The target is small ribosomal subunit protein bS6 from Alphaproteobacteria: MSLYEHVIISRPDISSSQVEEIVQNINSKVQNMGGTIEGAEYWGLRNLAYRMKKNRKAHYNLLKINAEASVIHELERQHRINEDILRYMSIRVDEFSEDPSPIMKKREERKRREREDR

The starting binder is a nanobody: QVQLQESGGGLVQPGGSLRLSCAASGRPLTYAAMGWFRQAPGKGREFVASIRWSGRTTDYTDSVKGRFTISRDNAKNTMYLQMNNLKPEDTATYYCARILIYTGYYSPSLVDHWGQGTQVTVSS

Predicted complex (target, then binder):
């Protein structure tokens, strides 16, 4: 069993609810294969990096997965044939951060300010 | 598999206090984000409070800010909700939840494990 940070980049034209469903389906699959998603973050609809794609947006998710490497390989195989998933990346890590990602802190602040302005 | 069991609900007068507990069994919740949702009769489950596994990051729905405090004890694998200055509108079944997806806002669709619920009734 190892710890992985697994990033999923999804089509911009699906809803945030559909993105949540994708993550929940992956969670079920990981569990069925004997792994665990310790947690996930939704980073929102974001511009793709300039060097990767121009003027294109995508939904970003970070999944913190505790599993055998074979589980990660099977997820990647399924992602390659999933029309909703544009890109994915997996990095093995020694530990997960206890704090939310910096991106999540910025999203939280923006949403709070938007609510206060209304 | 993780199992979640709430306790500490009951009947209390307006202005009173209750402390809910959520005991987890099965695998440890060391990395889990946890939360409390509540459901009044005839309504859906709504977010109350959340806490990250470090205990340092918390969030609350506006109607409970300043009155409710979420905390956790990872050594005991237990989460708590201290509810002070209770009001009749706080009457609901309270559910412990493991929150899978952190989005900066919360709905039941972000949860992958639920407790069985504990009733809190606030009446004069």
């Amino acid at each position: 069993m190892s710890l992985y940070e697994h990033v999923i980049i999804s089509r911009p034209d699906i809803s945030s609810s559909q993105v949540e469903e994708i993550v929940q389906n992956i969670n079920s699959k990981v569990q069925n294969m004997g792994g665990t998603i310790e947690g996930a973050e939704y980073w929102g609809l974001r511009n793709l990096a300039y060097r990767m794609k121009k003027n294109r947006k995508a939904h970003y998710n970070l999944l913190k997965i505790n599993a055998e490497a074979s589980v990660i390989h099977e997820l990647e195989r399924q992602h390659r044939i999933n029309e909703d998933i544009l890109r994915y990346m997996s990095i093995r890590v020694d530990e997960f951060s206890e704090d939310p990602s910096p991106i999540m802190k910025k999203r939280e602040e923006r949403k709070r300010r938007e609510r206060e302005d209304r | 598999q993780v199992q979640l069991q709430e306790s500490g609900g009951g009947l209390v007068q307006p202005g009173g206090s209750l402390r809910l507990s959520c005991a987890a069994s099965g695998r440890p919740l060391t990395y889990a984000a946890m939360g409390w949702f509540r459901q009044a009769p005839g309504k859906g489950r709504e977010f109350v409070a959340s806490i990250r596994w470090s205990g340092r990051t918390t969030d609350y729905t506006d109607s409970v800010k300043g009155r409710f405090t979420i905390s956790r004890d990872n050594a005991k694998n237990t989460m708590y909700l201290q509810m002070n200055n209770l009001k009749p509108e706080d009457t609901a079944t309270y559910y412990c939840a493991r929150i899978l997806i952190y989005t900066g806002y919360y709905s039941p669709s972000l949860v992958d494990h639920w407790g069985q619920g504990t009733q809190v009734t606030v009446s004069s």

The site spans a target helix carrying E20, Q24 and N27, a strand running through A40, and a loop around E98. Numbering is sequential along each chain, not by an antibody scheme. All structures and binding changes here are computed, not measured. Each step mutates the working design, the best binder so far.

## Step 1: Y31N, R52N, D112N

Binder Y31 touches target E38 and F96, binder R52 pairs with target E41, and binder D112 hydrogen-bonds to target N27. True or false: this variant and the start bind about equally?

Result: False; predicted binding is far worse. The pose shifts, and the F96 contact and E41 salt bridge disappear, probably outweighing new contact with target Q31.

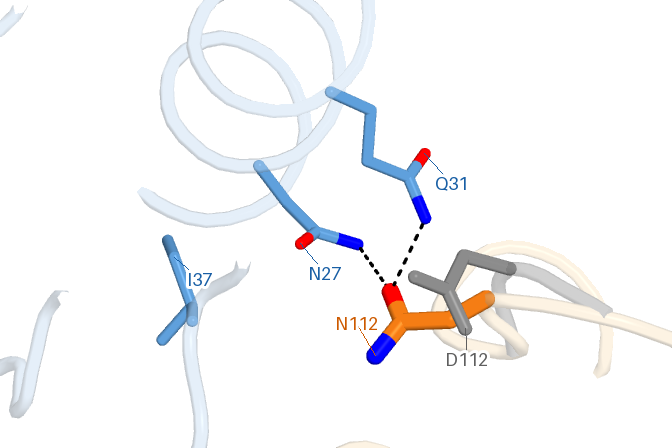
D112N (old side chain gray, new orange) with target N27, Q31 and I37 (blue), the old binder overlaid on the new pose. Dashes in these pictures mark polar contacts in a single prediction; some don't hold up in repeat predictions, and the text doesn't count them.

## Step 2: D59E, L100Y, S109E

Binder D59 has no steady partner, L100 rests against target Q24, N27 and I37, and binder S109 hydrogen-bonds to target E20. Are these swaps an upgrade?

Result: No, a large predicted downgrade. The binder cannot be placed reliably, so contacts offer no explanation.

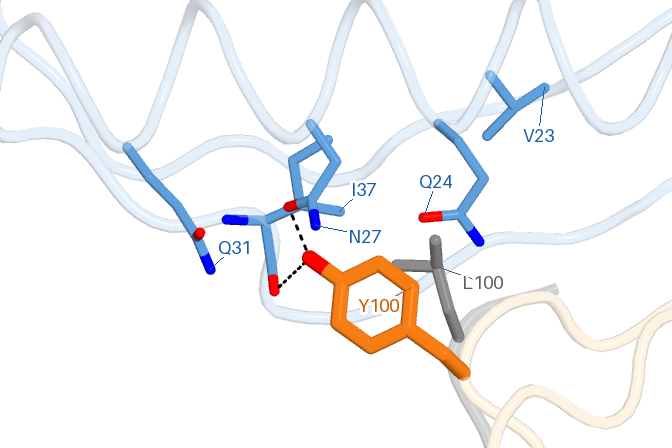
L100Y with target Q24, N27 and I37.

## Step 3: R52S, W53Y

Binder R52 forms a salt bridge with target E41, while binder W53 lies against target S97 and E98. Which way does binding move?

Result: Downward, in the prediction. Both smaller replacements only graze the target loop, suggesting lost reach.

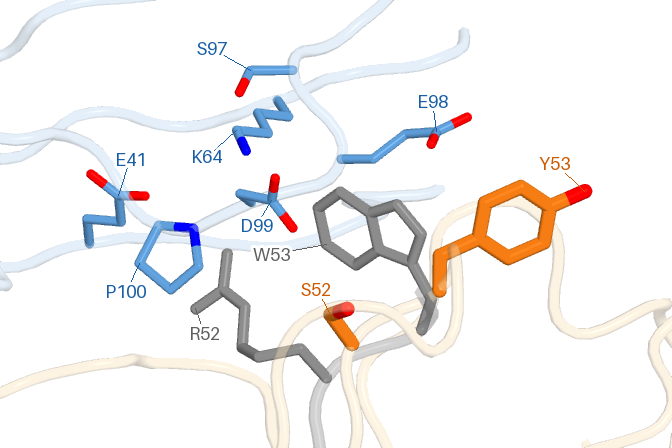
W53Y and R52S with target E41, S97 and E98.

## Step 4: L100F, Y105D

Binder L100 sits between the target's helix and strand, and binder Y105 brushes target K111. Tighter, looser or the same?

Result: Much looser, as modelled. Binder F100 keeps its backbone bond to target A40 and adds neighbors, while binder D105 stays peripheral. These contacts do not explain the drop.

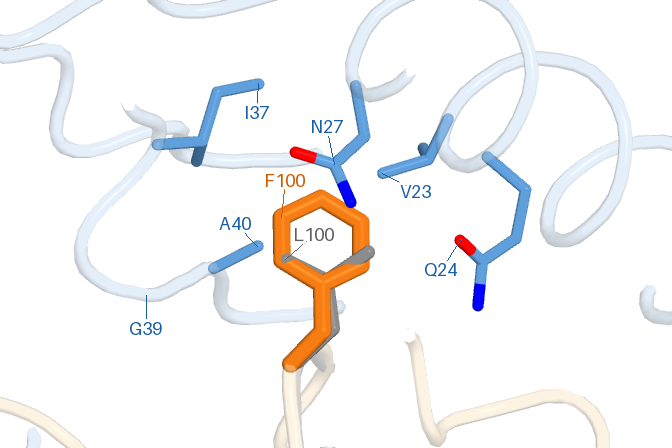
L100F with target V23, N27, I37 and A40.

## Step 5: Y31N, W53H

Binder Y31 covers target E38 and F96, and binder W53 meets target S97 and E98. True or false: these mutations leave binding about equal?

Result: False; computed binding is far worse. No reliable pose emerges, perhaps because large aromatic faces help seat the binder.

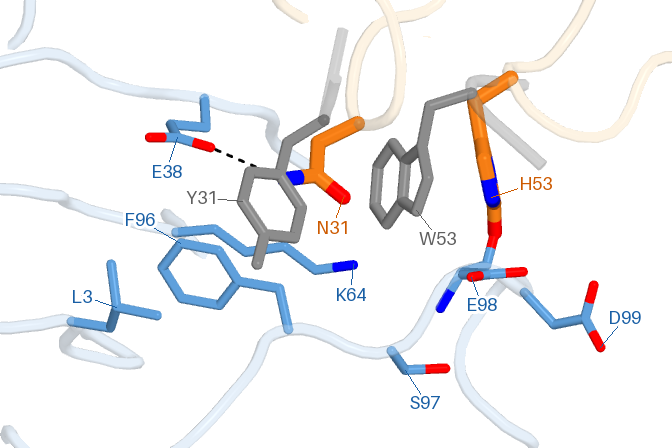
Y31N and W53H with target E38, F96 and E98.

## Step 6: S54D, T57V, L100K

Binder T57 lacks a steady partner, S54 skims target E98 and D99, and binder L100 contacts target I37. Would these swaps improve binding?

Result: No, a large predicted downgrade, with placement uncertain. An acid near acids, or a charge beside isoleucine, could be responsible.

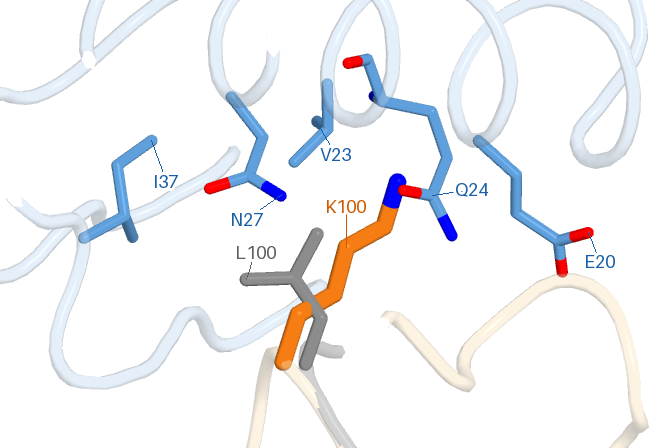
L100K with target V23, N27 and I37, the variant overlaid on the earlier pose.

## Step 7: T103R, Y105F, L110S

Binder T103 touches target Y42, binder Y105 grazes target K111, and binder L110 leans on target E20. Where do these mutations push binding?

Result: Upward, as predicted, and this becomes the working design. Binder R103 forms a salt bridge with target E20 and a hydrogen bond with target S16. Binder S110 also bonds to that glutamate, and binder F105 settles against target K111. Polar partners plausibly suit the acid better than leucine does, though no mutation is tested alone.

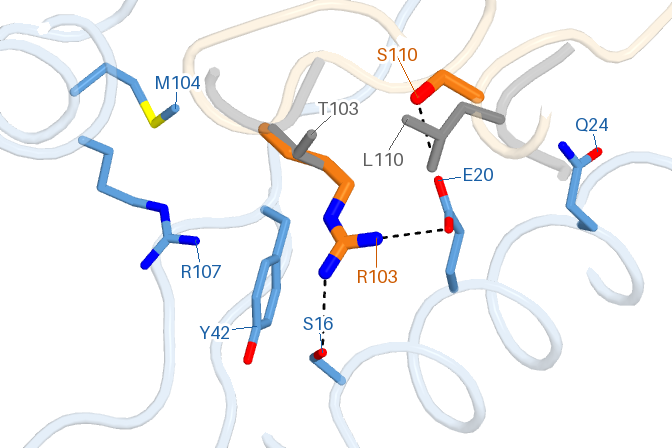
T103R and L110S with target S16, E20 and Y42.

## Step 8: Y31Q, G104I, Y106S

Binder Y31 meets target E38 and F96. Binder G104 makes only glancing contact, and Y106 nothing steady. Tighter, looser or the same?

Result: Much looser, by prediction. Binder Q31 keeps its neighbors and I104 reaches target E108 and K111, but hydrogen bonds to target E98, R107 and E108 vanish. Replacing glycine may distort CDR3, the binder's long loop.

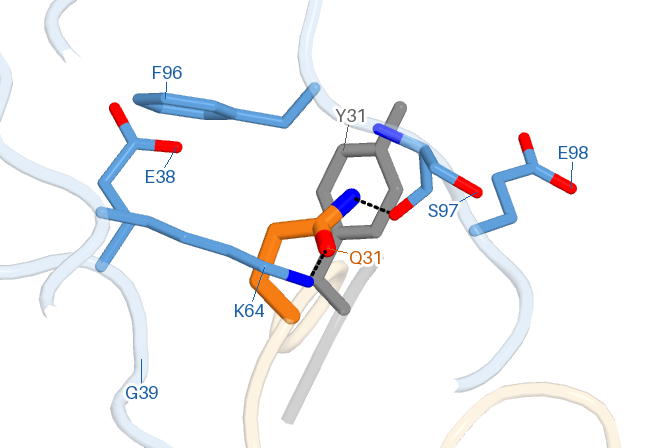
Y31Q with target E38 and F96, the old binder overlaid on the new pose.

## Step 9: L100Y, V111N

The backbones of binder L100 and V111 bond to target A40 and Q24, respectively. True or false: the variant binds about as well as the working design?

Result: False; modelled binding is far worse. The pose shifts, both bonds go, and binder N111 meets target Q31. Tyrosine may be too bulky for leucine's place.

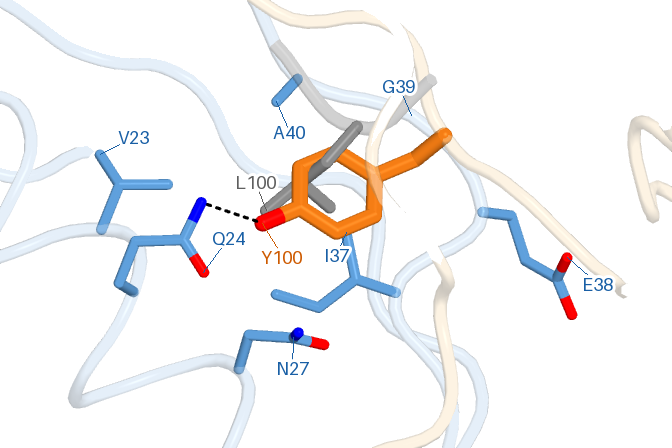
L100Y with target N27, I37 and A40.

## Step 10: Y102T, D112N

Binder Y102 pairs with the backbone of target A40 and Y42 and hydrogen-bonds to target E108. Binder D112 bonds to target N27. Is replacing both an upgrade?

Result: No, a predicted wash, and neither is kept. Binder T102 preserves the backbone pairing, which may matter more than the ring, while N112 switches to target Q24.

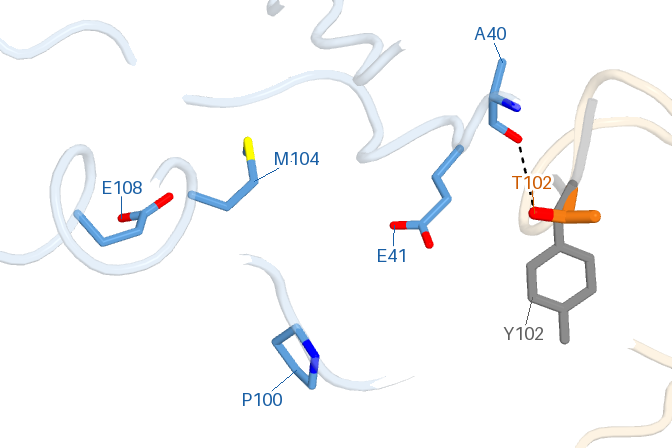
Y102T with target A40, M104 and E108.

## Step 11: Y31K, T57F, L100K

Binder Y31 and L100 touch hydrophobic target F96 and I37, respectively, and binder T57 hydrogen-bonds to target E98. Which way does binding go?

Result: Sharply downward in the prediction, without a dependable pose. Lysine may suit those hydrophobic neighbors poorly.

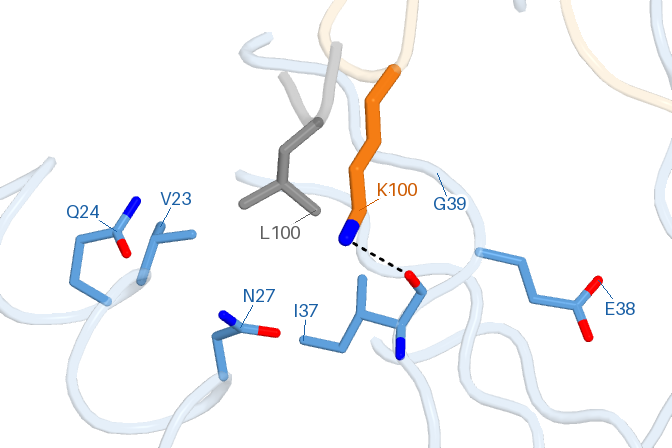
L100K with target V23, N27 and I37.

## Step 12: I101L, G104E, F105H

Binder I101 lies along target E20, V23 and Q24. Binder G104 hardly engages, and F105 touches target K111. Tighter, looser or the same?

Result: Looser, as computed. Binder L101 moves toward the target strand and H105 loses steady contact. The altered packing may outweigh binder E104's new salt bridge with target R107.

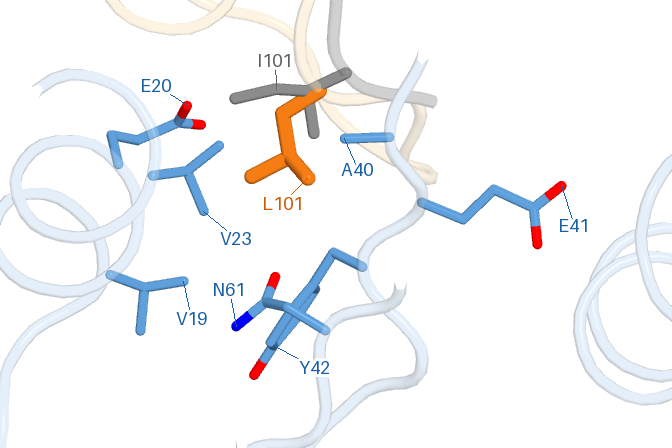
I101L with target E20, V23, A40 and Y42.

## Step 13: L100F, F105L, Y106A

Binder L100 bonds to target A40 through its backbone, binder F105 meets target K111, and binder Y106 has no steady partner. True or false: binding stays about equal?

Result: False; predicted binding is far worse. The pose shifts, binder F100 loses the backbone bond, and L105 disengages. Again, a ring at position 100 may fit poorly.

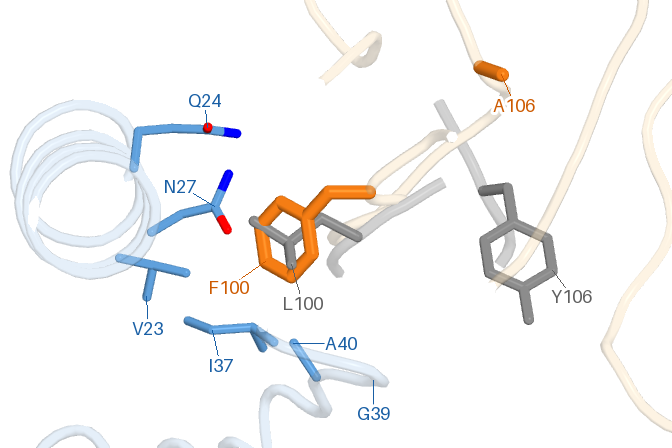
L100F and Y106A with target V23, I37 and A40.

## Step 14: R27H, R103T, G104A

Binder R27 and R103 form salt bridges with target E38 and E20, respectively, while binder G104 skims the surface. Are these swaps an upgrade?

Result: No, a large computed downgrade. Binder H27 still touches target T36, but binder T103 and A104 make only faint contact. Losing both salt bridges probably contributes.

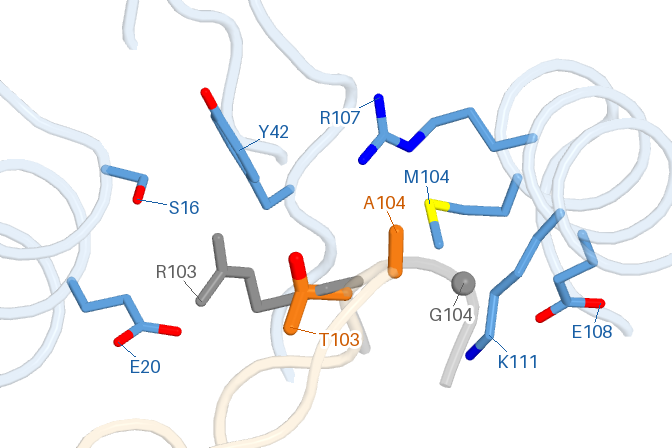
R103T and G104A with target E20, Y42 and R107.

## Step 15: G104K, S109Y, V111T

Binder G104 sits at the interface's edge, S109 hydrogen-bonds to target E20, and binder V111's backbone bonds to target Q24. In which direction does binding move?

Result: Downward, as modelled. Binder K104 finds no steady partner, T111 keeps its bond, and Y109 rests on target E20 without bonding. Added bulk may hinder the loop's fit.

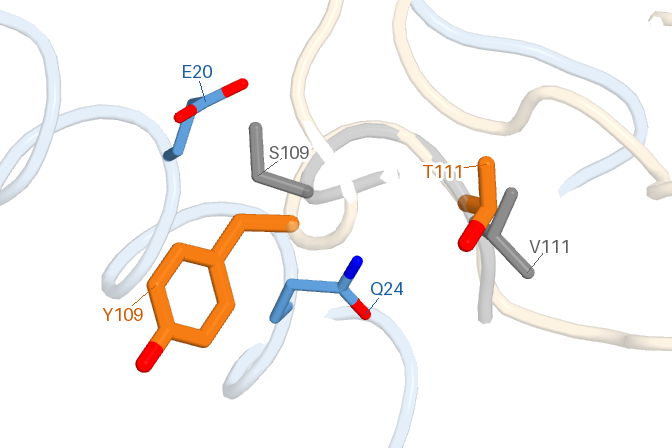
S109Y and V111T with target E20 and Q24.

## Step 16: I99L, S109G

Binder I99 makes no steady contact, while S109 bonds to target E20 and, through its backbone, target Q24. Tighter, looser or the same?

Result: Tighter, by prediction, and both mutations are kept. Binder L99 still has no steady partner, and G109 retains only the backbone bond. Binder W53 gains target F96, and binder L100 gains target V23. CDR3 may settle differently, but neither mutation can be credited alone.

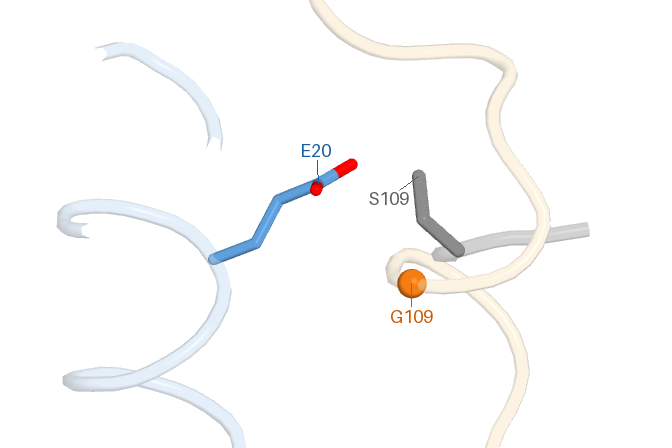
S109G with target E20.

## What this target wants

The best design comes from step 16, carries I99L, T103R, Y105F, S109G and L110S, and is predicted to bind far better than the start: QVQLQESGGGLVQPGGSLRLSCAASGRPLTYAAMGWFRQAPGKGREFVASIRWSGRTTDYTDSVKGRFTISRDNAKNTMYLQMNNLKPEDTATYYCARLLIYRGFYSPGSVDHWGQGTQVTVSS

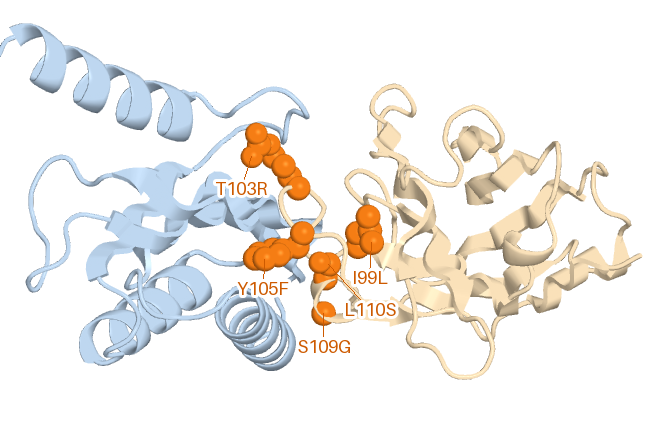
The final complex, with the target pale blue, the binder pale orange and side chains that differ from the start as orange spheres.

The predictions favor a CDR3 that pairs with the target strand while covering the neighboring helix. In the final model, binder L100, Y102 and R103 make backbone bonds to target A40 or Y42, and binder F105 lies against target S16, V19, E20 and Y42. Aliphatic L100 and I101 appear to suit the hydrophobic patch around target V23, whereas binder position 102 seems to tolerate threonine. The favored loop also has arginine at 103, glycine at 104 and small residues at 109 and 110.

Outside CDR3, the predictions favor aromatic binder Y31 and W53 against target F96, with polar binder R52, S54 and T57 bonding to target E98.

They disfavor rings or lysine at binder position 100, replacing Y31 or G104, shrinking W53, and enlarging position 109. Because the mutations always come in groups, these preferences remain inferences.